# Mutations in a nanobody against a Spirochaetales protein

The target is a large polyvalent protein-associated domain-containing protein from a Spirochaetales bacterium, possibly a single domain of it: MNIKHKAYIINNSAYLYLLDFEDNYDYTFYTDNYLVMDTGRIAKEQYSFDEALSEVLKKHYLKPENIVALSAEGTQELINHVDDYELVNIL

The starting binder is a 117-residue nanobody: QVQLVESGGGLVQAGGSLRLSCAASGITVRKSLLAWYRQDPGKQRALVARIDIAGMTGYDDSVKGRFTISRDNAKNTVHLQMNSLKPEDTAVYYCNAYDLLTDDDYWGQGTQVTVSS

The predicted pose of the binder on its target:
Amino acid sequence: MNIKHKAYIINNSAYLYLLDFEDNYDYTFYTDNYLVMDTGRIAKEQYSFDEALSEVLKKHYLKPENIVALSAEGTQELINHVDDYELVNIL
Amino acid sequence: QVQLVESGGGLVQAGGSLRLSCAASGITVRKSLLAWYRQDPGKQRALVARIDIAGMTGYDDSVKGRFTISRDNAKNTVHLQMNSLKPEDTAVYYCNAYDLLTDDDYWGQGTQVTVSS
Repeated sequence: MNIKHKAYIINNSAYLYLLDFEDNYDYTFYTDNYLVMDTGRIAKEQYSFDEALSEVLKKHYLKPENIVALSAEGTQELINHVDDYELVNIL
Repeated sequence: QVQLVESGGGLVQAGGSLRLSCAASGITVRKSLLAWYRQDPGKQRALVARIDIAGMTGYDDSVKGRFTISRDNAKNTVHLQMNSLKPEDTAVYYCNAYDLLTDDDYWGQGTQVTVSS
């Protein structure tokens, strides 16, 4: 199985993580301290990965100039920091 | 090296409950996309439930409200709580882990669930 997933930095601070899985694209917004801000799901149907990204940005009032794709290493670094969403969500 | 070992399957009467467990070794569940699949004879495996690293869950429509996927990062396990079981839930259930750091995909051996009327 080859699952596409990628992280983006938002305005040099927060993060967006997009995951292609089964019939959906799952997205998660993280703070600069790796806390979950929001999650959601877009039905894959007719969307490509990049089109799903565009829809997520529109829904959150963001534009392409607000984000920069992280490298594969940058995506891995984000995944390593988001250790346990339950612990991260306790504020 | 990597092993996923399912347990908790068996025979149960309709309306009953089972709790499936999947013990992982050689892989860290907290950095994995985790899922339970079912397989009927002669068919491809079908997604039943999933949970991502943010804790967002997804379920097949046929099991929503009855099944709950969860993970225990400290014990490196994933679970499927199966309530209000129906005969149509009878299948072999597989634990699946996708390592988001390596893009490697792992499967358990499967555990039989049989629901009698």

The site spans target strands (H5, Y17, L19, F21, D26, T28, T39 to R41), loop residues (M1, I3, E22, D23) and a helical face (Q76 to D83). Numbering is sequential along each chain, not by an antibody scheme. All structures and outcomes here are model predictions, untested by experiment. Each design is built on, and compared with, the best design so far.

## L33->Q + Y98->I

Binder L33 in CDR1 packs against target L19 and F21, while Y98 in CDR3 contacts target M1 and I3 and hydrogen-bonds to the I3 backbone. Predicted binding is improved, and both mutations are kept. Q33 preserves the leucine's contacts. I98 gives up M1 and the hydrogen bond but touches both I3 and F21, so a compact hydrophobic side chain may suit this patch. Neither mutation can be credited separately.

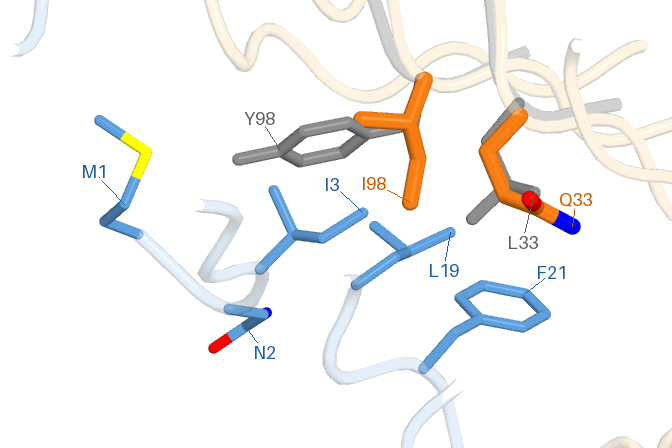
Y98->I and L33->Q near target I3, L19 and F21, with old side chains gray, new ones orange and target residues blue. These views use one predicted model apiece and draw its polar contacts as dashes; the text counts only contacts that most of the models share.

## D52->N

In CDR2, binder D52 lies close to target D26, another negative charge. The design ranks higher, and N52 is carried forward. The amide hydrogen-bonds to D26, probably replacing repulsion with attraction at almost the same size.

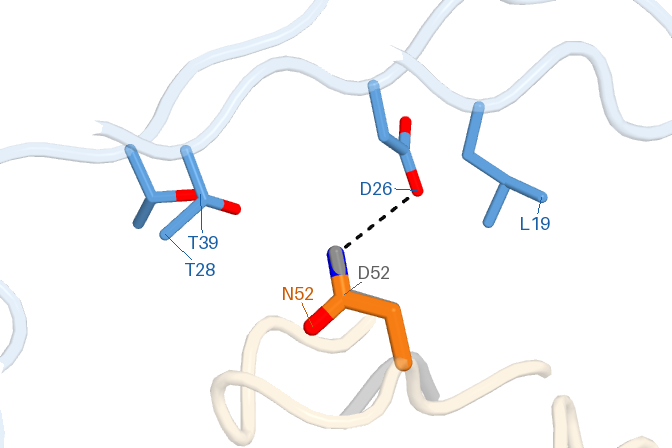
D52->N beside target L19, D26, T28 and T39.

## T57->Y + L101->Y

Binder T57 in CDR2 makes a backbone hydrogen bond to target R41. L101 in CDR3 makes one to target Q76 and rests against Q76, I79 and N80. Predicted binding is sharply reduced, and the pair is dropped. The model finds no reliable binding arrangement. A tyrosine may be too bulky against the helix, but either mutation could be responsible.

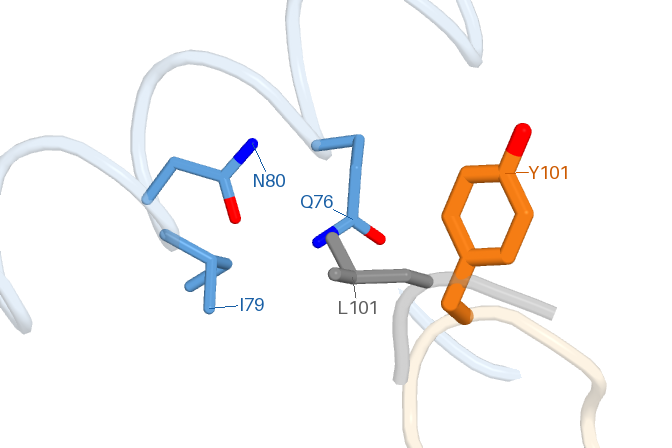
L101->Y beside target Q76, I79 and N80.

## R50->Y

Binder R50 in CDR2 forms a salt bridge with target D26, hydrogen-bonds to the F21 backbone and touches F21 and the like-charged R41. The mutation is computed to be unfavorable and is not kept. Y50 hydrogen-bonds to D26 and R41, but the salt bridge and backbone bond disappear. These apparently matter more than relieving the repulsion from R41.

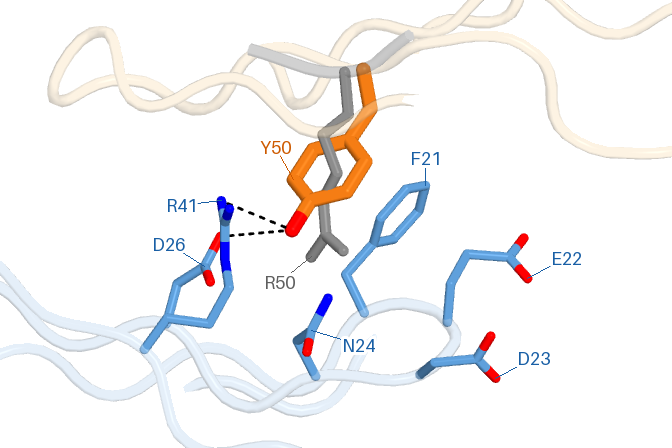
R50->Y among target F21, D23, D26 and R41.

## D103->A

Binder D103 in CDR3 hydrogen-bonds to target H5 and contacts I3. This design ranks far lower and is discarded. A103 only grazes target M1 and I3, the binder shifts, and its I53 and L100 lose contact with target I79 and H5, respectively. The aspartate seems to help position the whole interface.

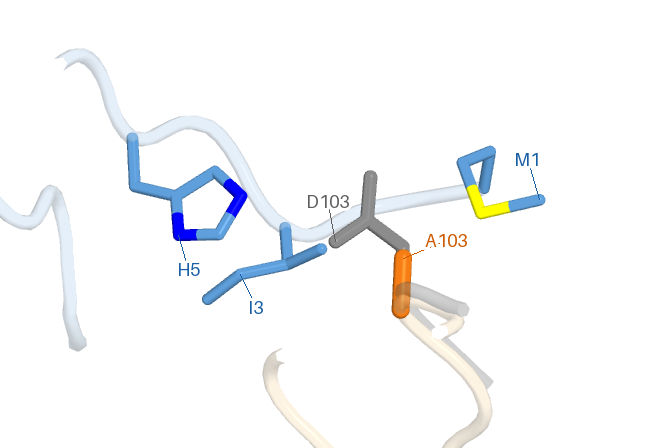
D103->A beside target M1, I3 and H5.

## A54->F + L101->Y

Binder A54 in CDR2 sits against target T28, and L101 against the helix at Q76, I79 and N80. The design is much less likely to bind, by the model, and is set aside. No dependable complex emerges. Both Y101 designs share this result, which casts suspicion on the tyrosine, although F54 could also crowd T28.

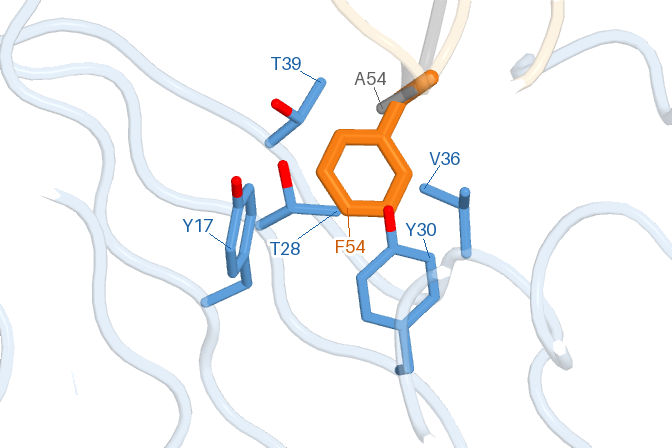
A54->F, overlaid on the earlier design's pose, near target T28, Y30 and V36.

## A35->M + T57->R

Binder A35 in CDR1 touches target F21, and the T57 backbone bonds to target R41. Predicted binding is greatly reduced, so neither mutation is retained. Both contacts survive, but binder Q33 trades target L19 for I3, and binder Y37 stops packing against target E22. Methionine may crowd its neighbors, or arginine may be repelled by R41; the contacts do not settle the cause.

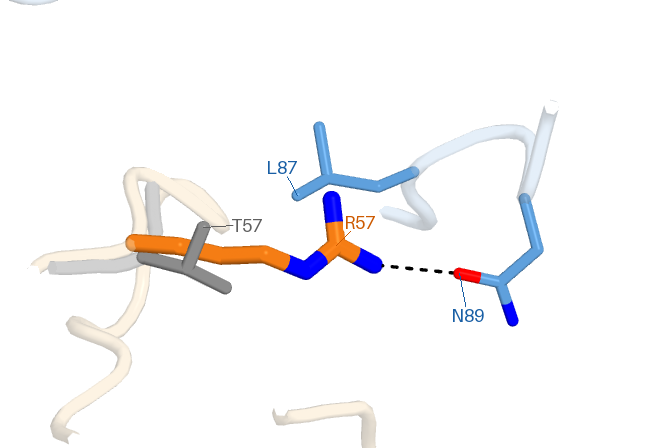
T57->R with target L87 and N89.

## I53->L + D105->E

Binder I53 in CDR2 packs against target Y17 and I79, while D105 in CDR3 has no lasting target contact. The design is predicted to bind more tightly and becomes the best design so far. L53 adds target V82, and the longer E105 reaches target M1. Either extension of the packing could account for the gain.

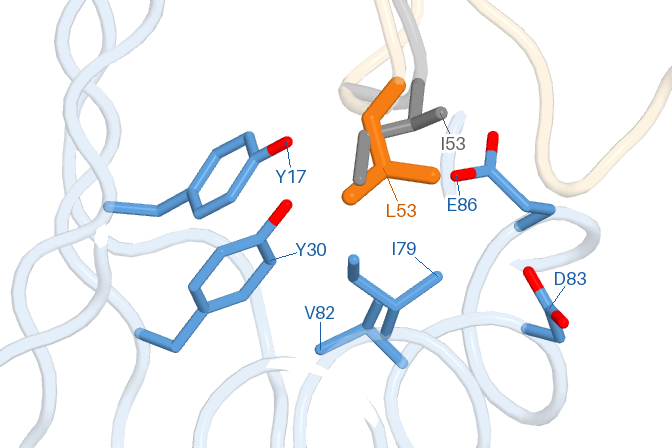
I53->L near target Y17, I79 and V82.

## K31->H + N52->K

Binder K31 in CDR1 contacts target I79 and hydrogen-bonds to N80, while N52 bonds to target D26. The pair is computed to be highly unfavorable and is dropped. The model cannot place the binder with confidence. Lysine complements D26 in charge but may be too long here, and histidine may not reach N80.

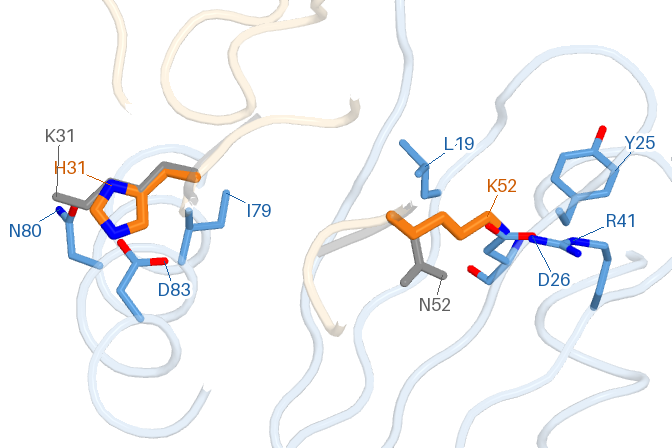
K31->H and N52->K, overlaid on the earlier design's pose, near target D26, I79 and N80.

## A35->V + M56->D

Binder A35 touches target F21, and M56 in CDR2 lies across target D26, T39, G40 and R41. The design ranks lower and is not kept. V35 still touches F21. D56 forms a salt bridge with R41 but packs only against T39, and binder Y37 loses its packing with target E22. The new charge pair may not repay the lost packing, though valine could share the blame.

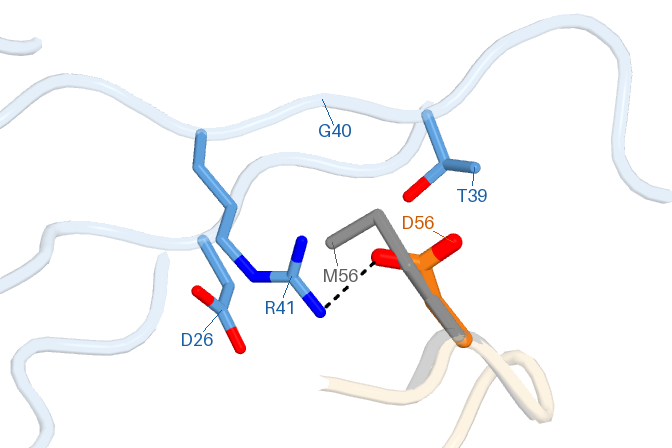
M56->D beside target D26, T39, G40 and R41.

## A54->P + L101->A

Binder A54 contacts target T28, while L101 covers target Q76, I79 and N80. The design is predicted to bind more weakly and is discarded. P54 keeps the T28 contact, but A101 only brushes Q76, whose hydrogen bond passes to the backbone of binder L100. Lost helix packing is a plausible cause, as is backbone strain from proline.

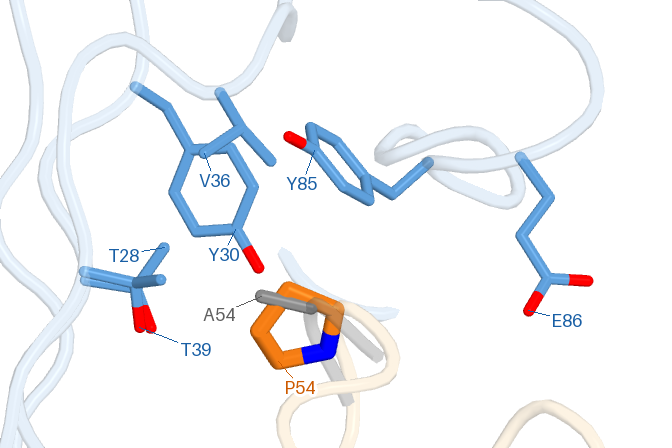
A54->P near target T28, Y30 and V36.

## M56->D + L100->W

Binder M56 spans target D26 and T39 to R41. L100 in CDR3 packs against target H5 and bonds to it through the backbone. Predicted binding falls steeply, and the pair is dropped. No reliable placement is found. Since the earlier D56 design still docks, the large tryptophan may be the added problem.

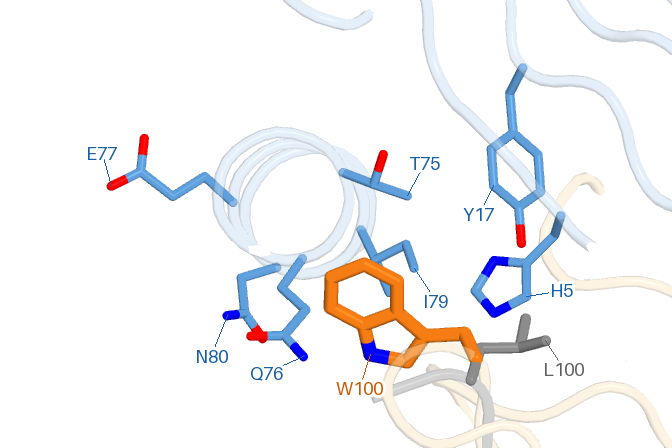
L100->W, overlaid on the earlier design's pose, near target H5, Y17 and Q76.

## L53->I + M56->Q

Binder L53 contacts target Y17, I79 and V82, and M56 covers target D26 and T39 to R41. Predicted binding is essentially unchanged, so the best design so far stands. I53 loses V82, while Q56 touches T39 and hydrogen-bonds to the G40 backbone. That bond may offset the reduced packing.

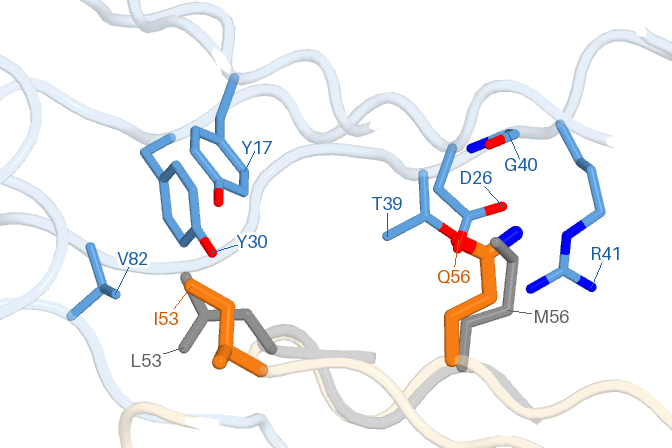
M56->Q and L53->I near target Y17, T39, G40 and V82.

## N52->T + L101->I

Binder N52 hydrogen-bonds to target D26, and L101 lies against target Q76, I79 and N80. The design ranks about level and is not adopted. T52 packs against D26 without the bond, and binder R50 loses its bond to the target F21 backbone. I101 keeps Q76, including the backbone bond, and I79. Avoiding repulsion at 52 and keeping aliphatic bulk at 101 may be sufficient.

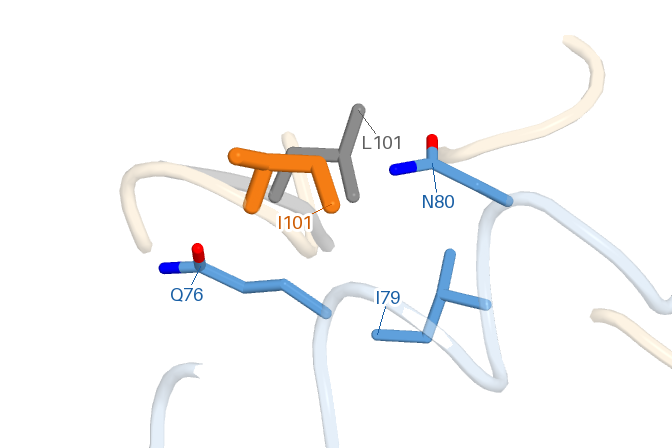
L101->I beside target Q76, I79 and N80.

## M56->R

Binder M56 rests on target D26, T39, G40 and R41. With arginine, the design is far less likely to bind, by the model, and is set aside. The complex has no dependable predicted arrangement. A long, positive side chain next to target R41 probably brings repulsion or crowding.

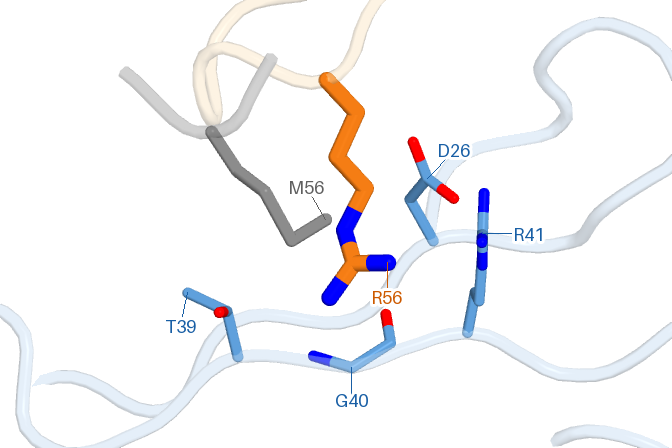
M56->R beside target D26, T39, G40 and R41.

## R30->K + R50->K

Binder R30 in CDR1 forms a salt bridge with target D83, and R50 now bridges both target D23 and D26. Predicted binding is strongly reduced, and both arginines stay. K30 merely touches D83. K50 keeps D23 and gains a hydrogen bond to target N24, but loses D26. Binder A35, A54 and I98 also lose contacts. Arginine's broad charged group may span these acids better, though the two mutations are not separated.

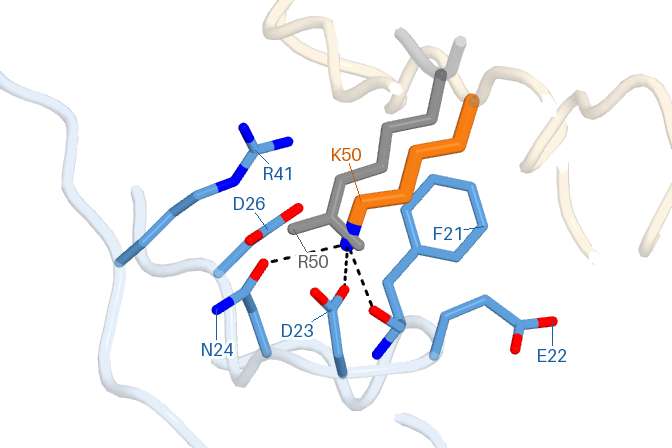
R50->K among target F21, D23, N24 and D26.

## The final design

The best design overall carries L33->Q + D52->N + I53->L + Y98->I + D105->E. It ranks far higher than the start, and its interface is predicted with confidence.

Final sequence: QVQLVESGGGLVQAGGSLRLSCAASGITVRKSQLAWYRQDPGKQRALVARINLAGMTGYDDSVKGRFTISRDNAKNTVHLQMNSLKPEDTAVYYCNAIDLLTDDEYWGQGTQVTVSS

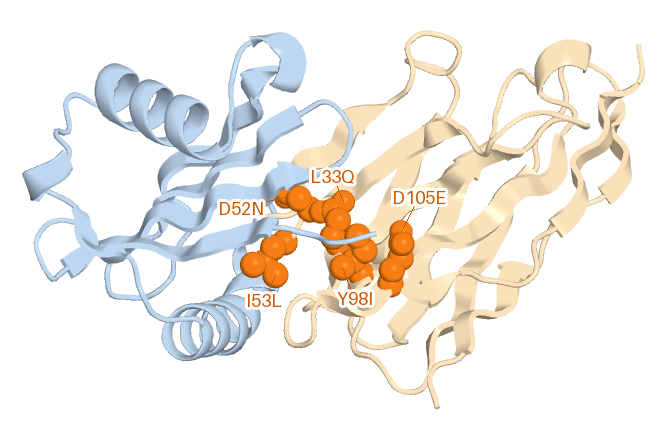
The final complex, with the target pale blue, the binder pale orange and side chains that differ from the start as orange spheres.

## What this target wants from a binder

The predictions are clearest where single mutations isolate a position. They favor binder R50 facing target D23 and D26, a neutral residue such as N52 beside D26, and D103 bonded to target H5. At binder 56, beside target T39 to R41, they favor methionine over arginine, and uncharged glutamine appears tolerated.

Paired mutations give less certain guidance. They point to medium aliphatic side chains at binder 98 against target I3 and F21, at 53 against Y17 and I79, at 100 against H5, and at 101 against the helix. Binder R30 and K31 supply polar contacts to target D83 and N80, and the favored designs keep alanine at 35 and 54.

The predictions argue against negative charge at binder 52, positive charge at 56, and removing the R50 or D103 interactions. More tentatively, they disfavor large aromatics at 54, 57, 100 and 101, and shrinking 101 to alanine.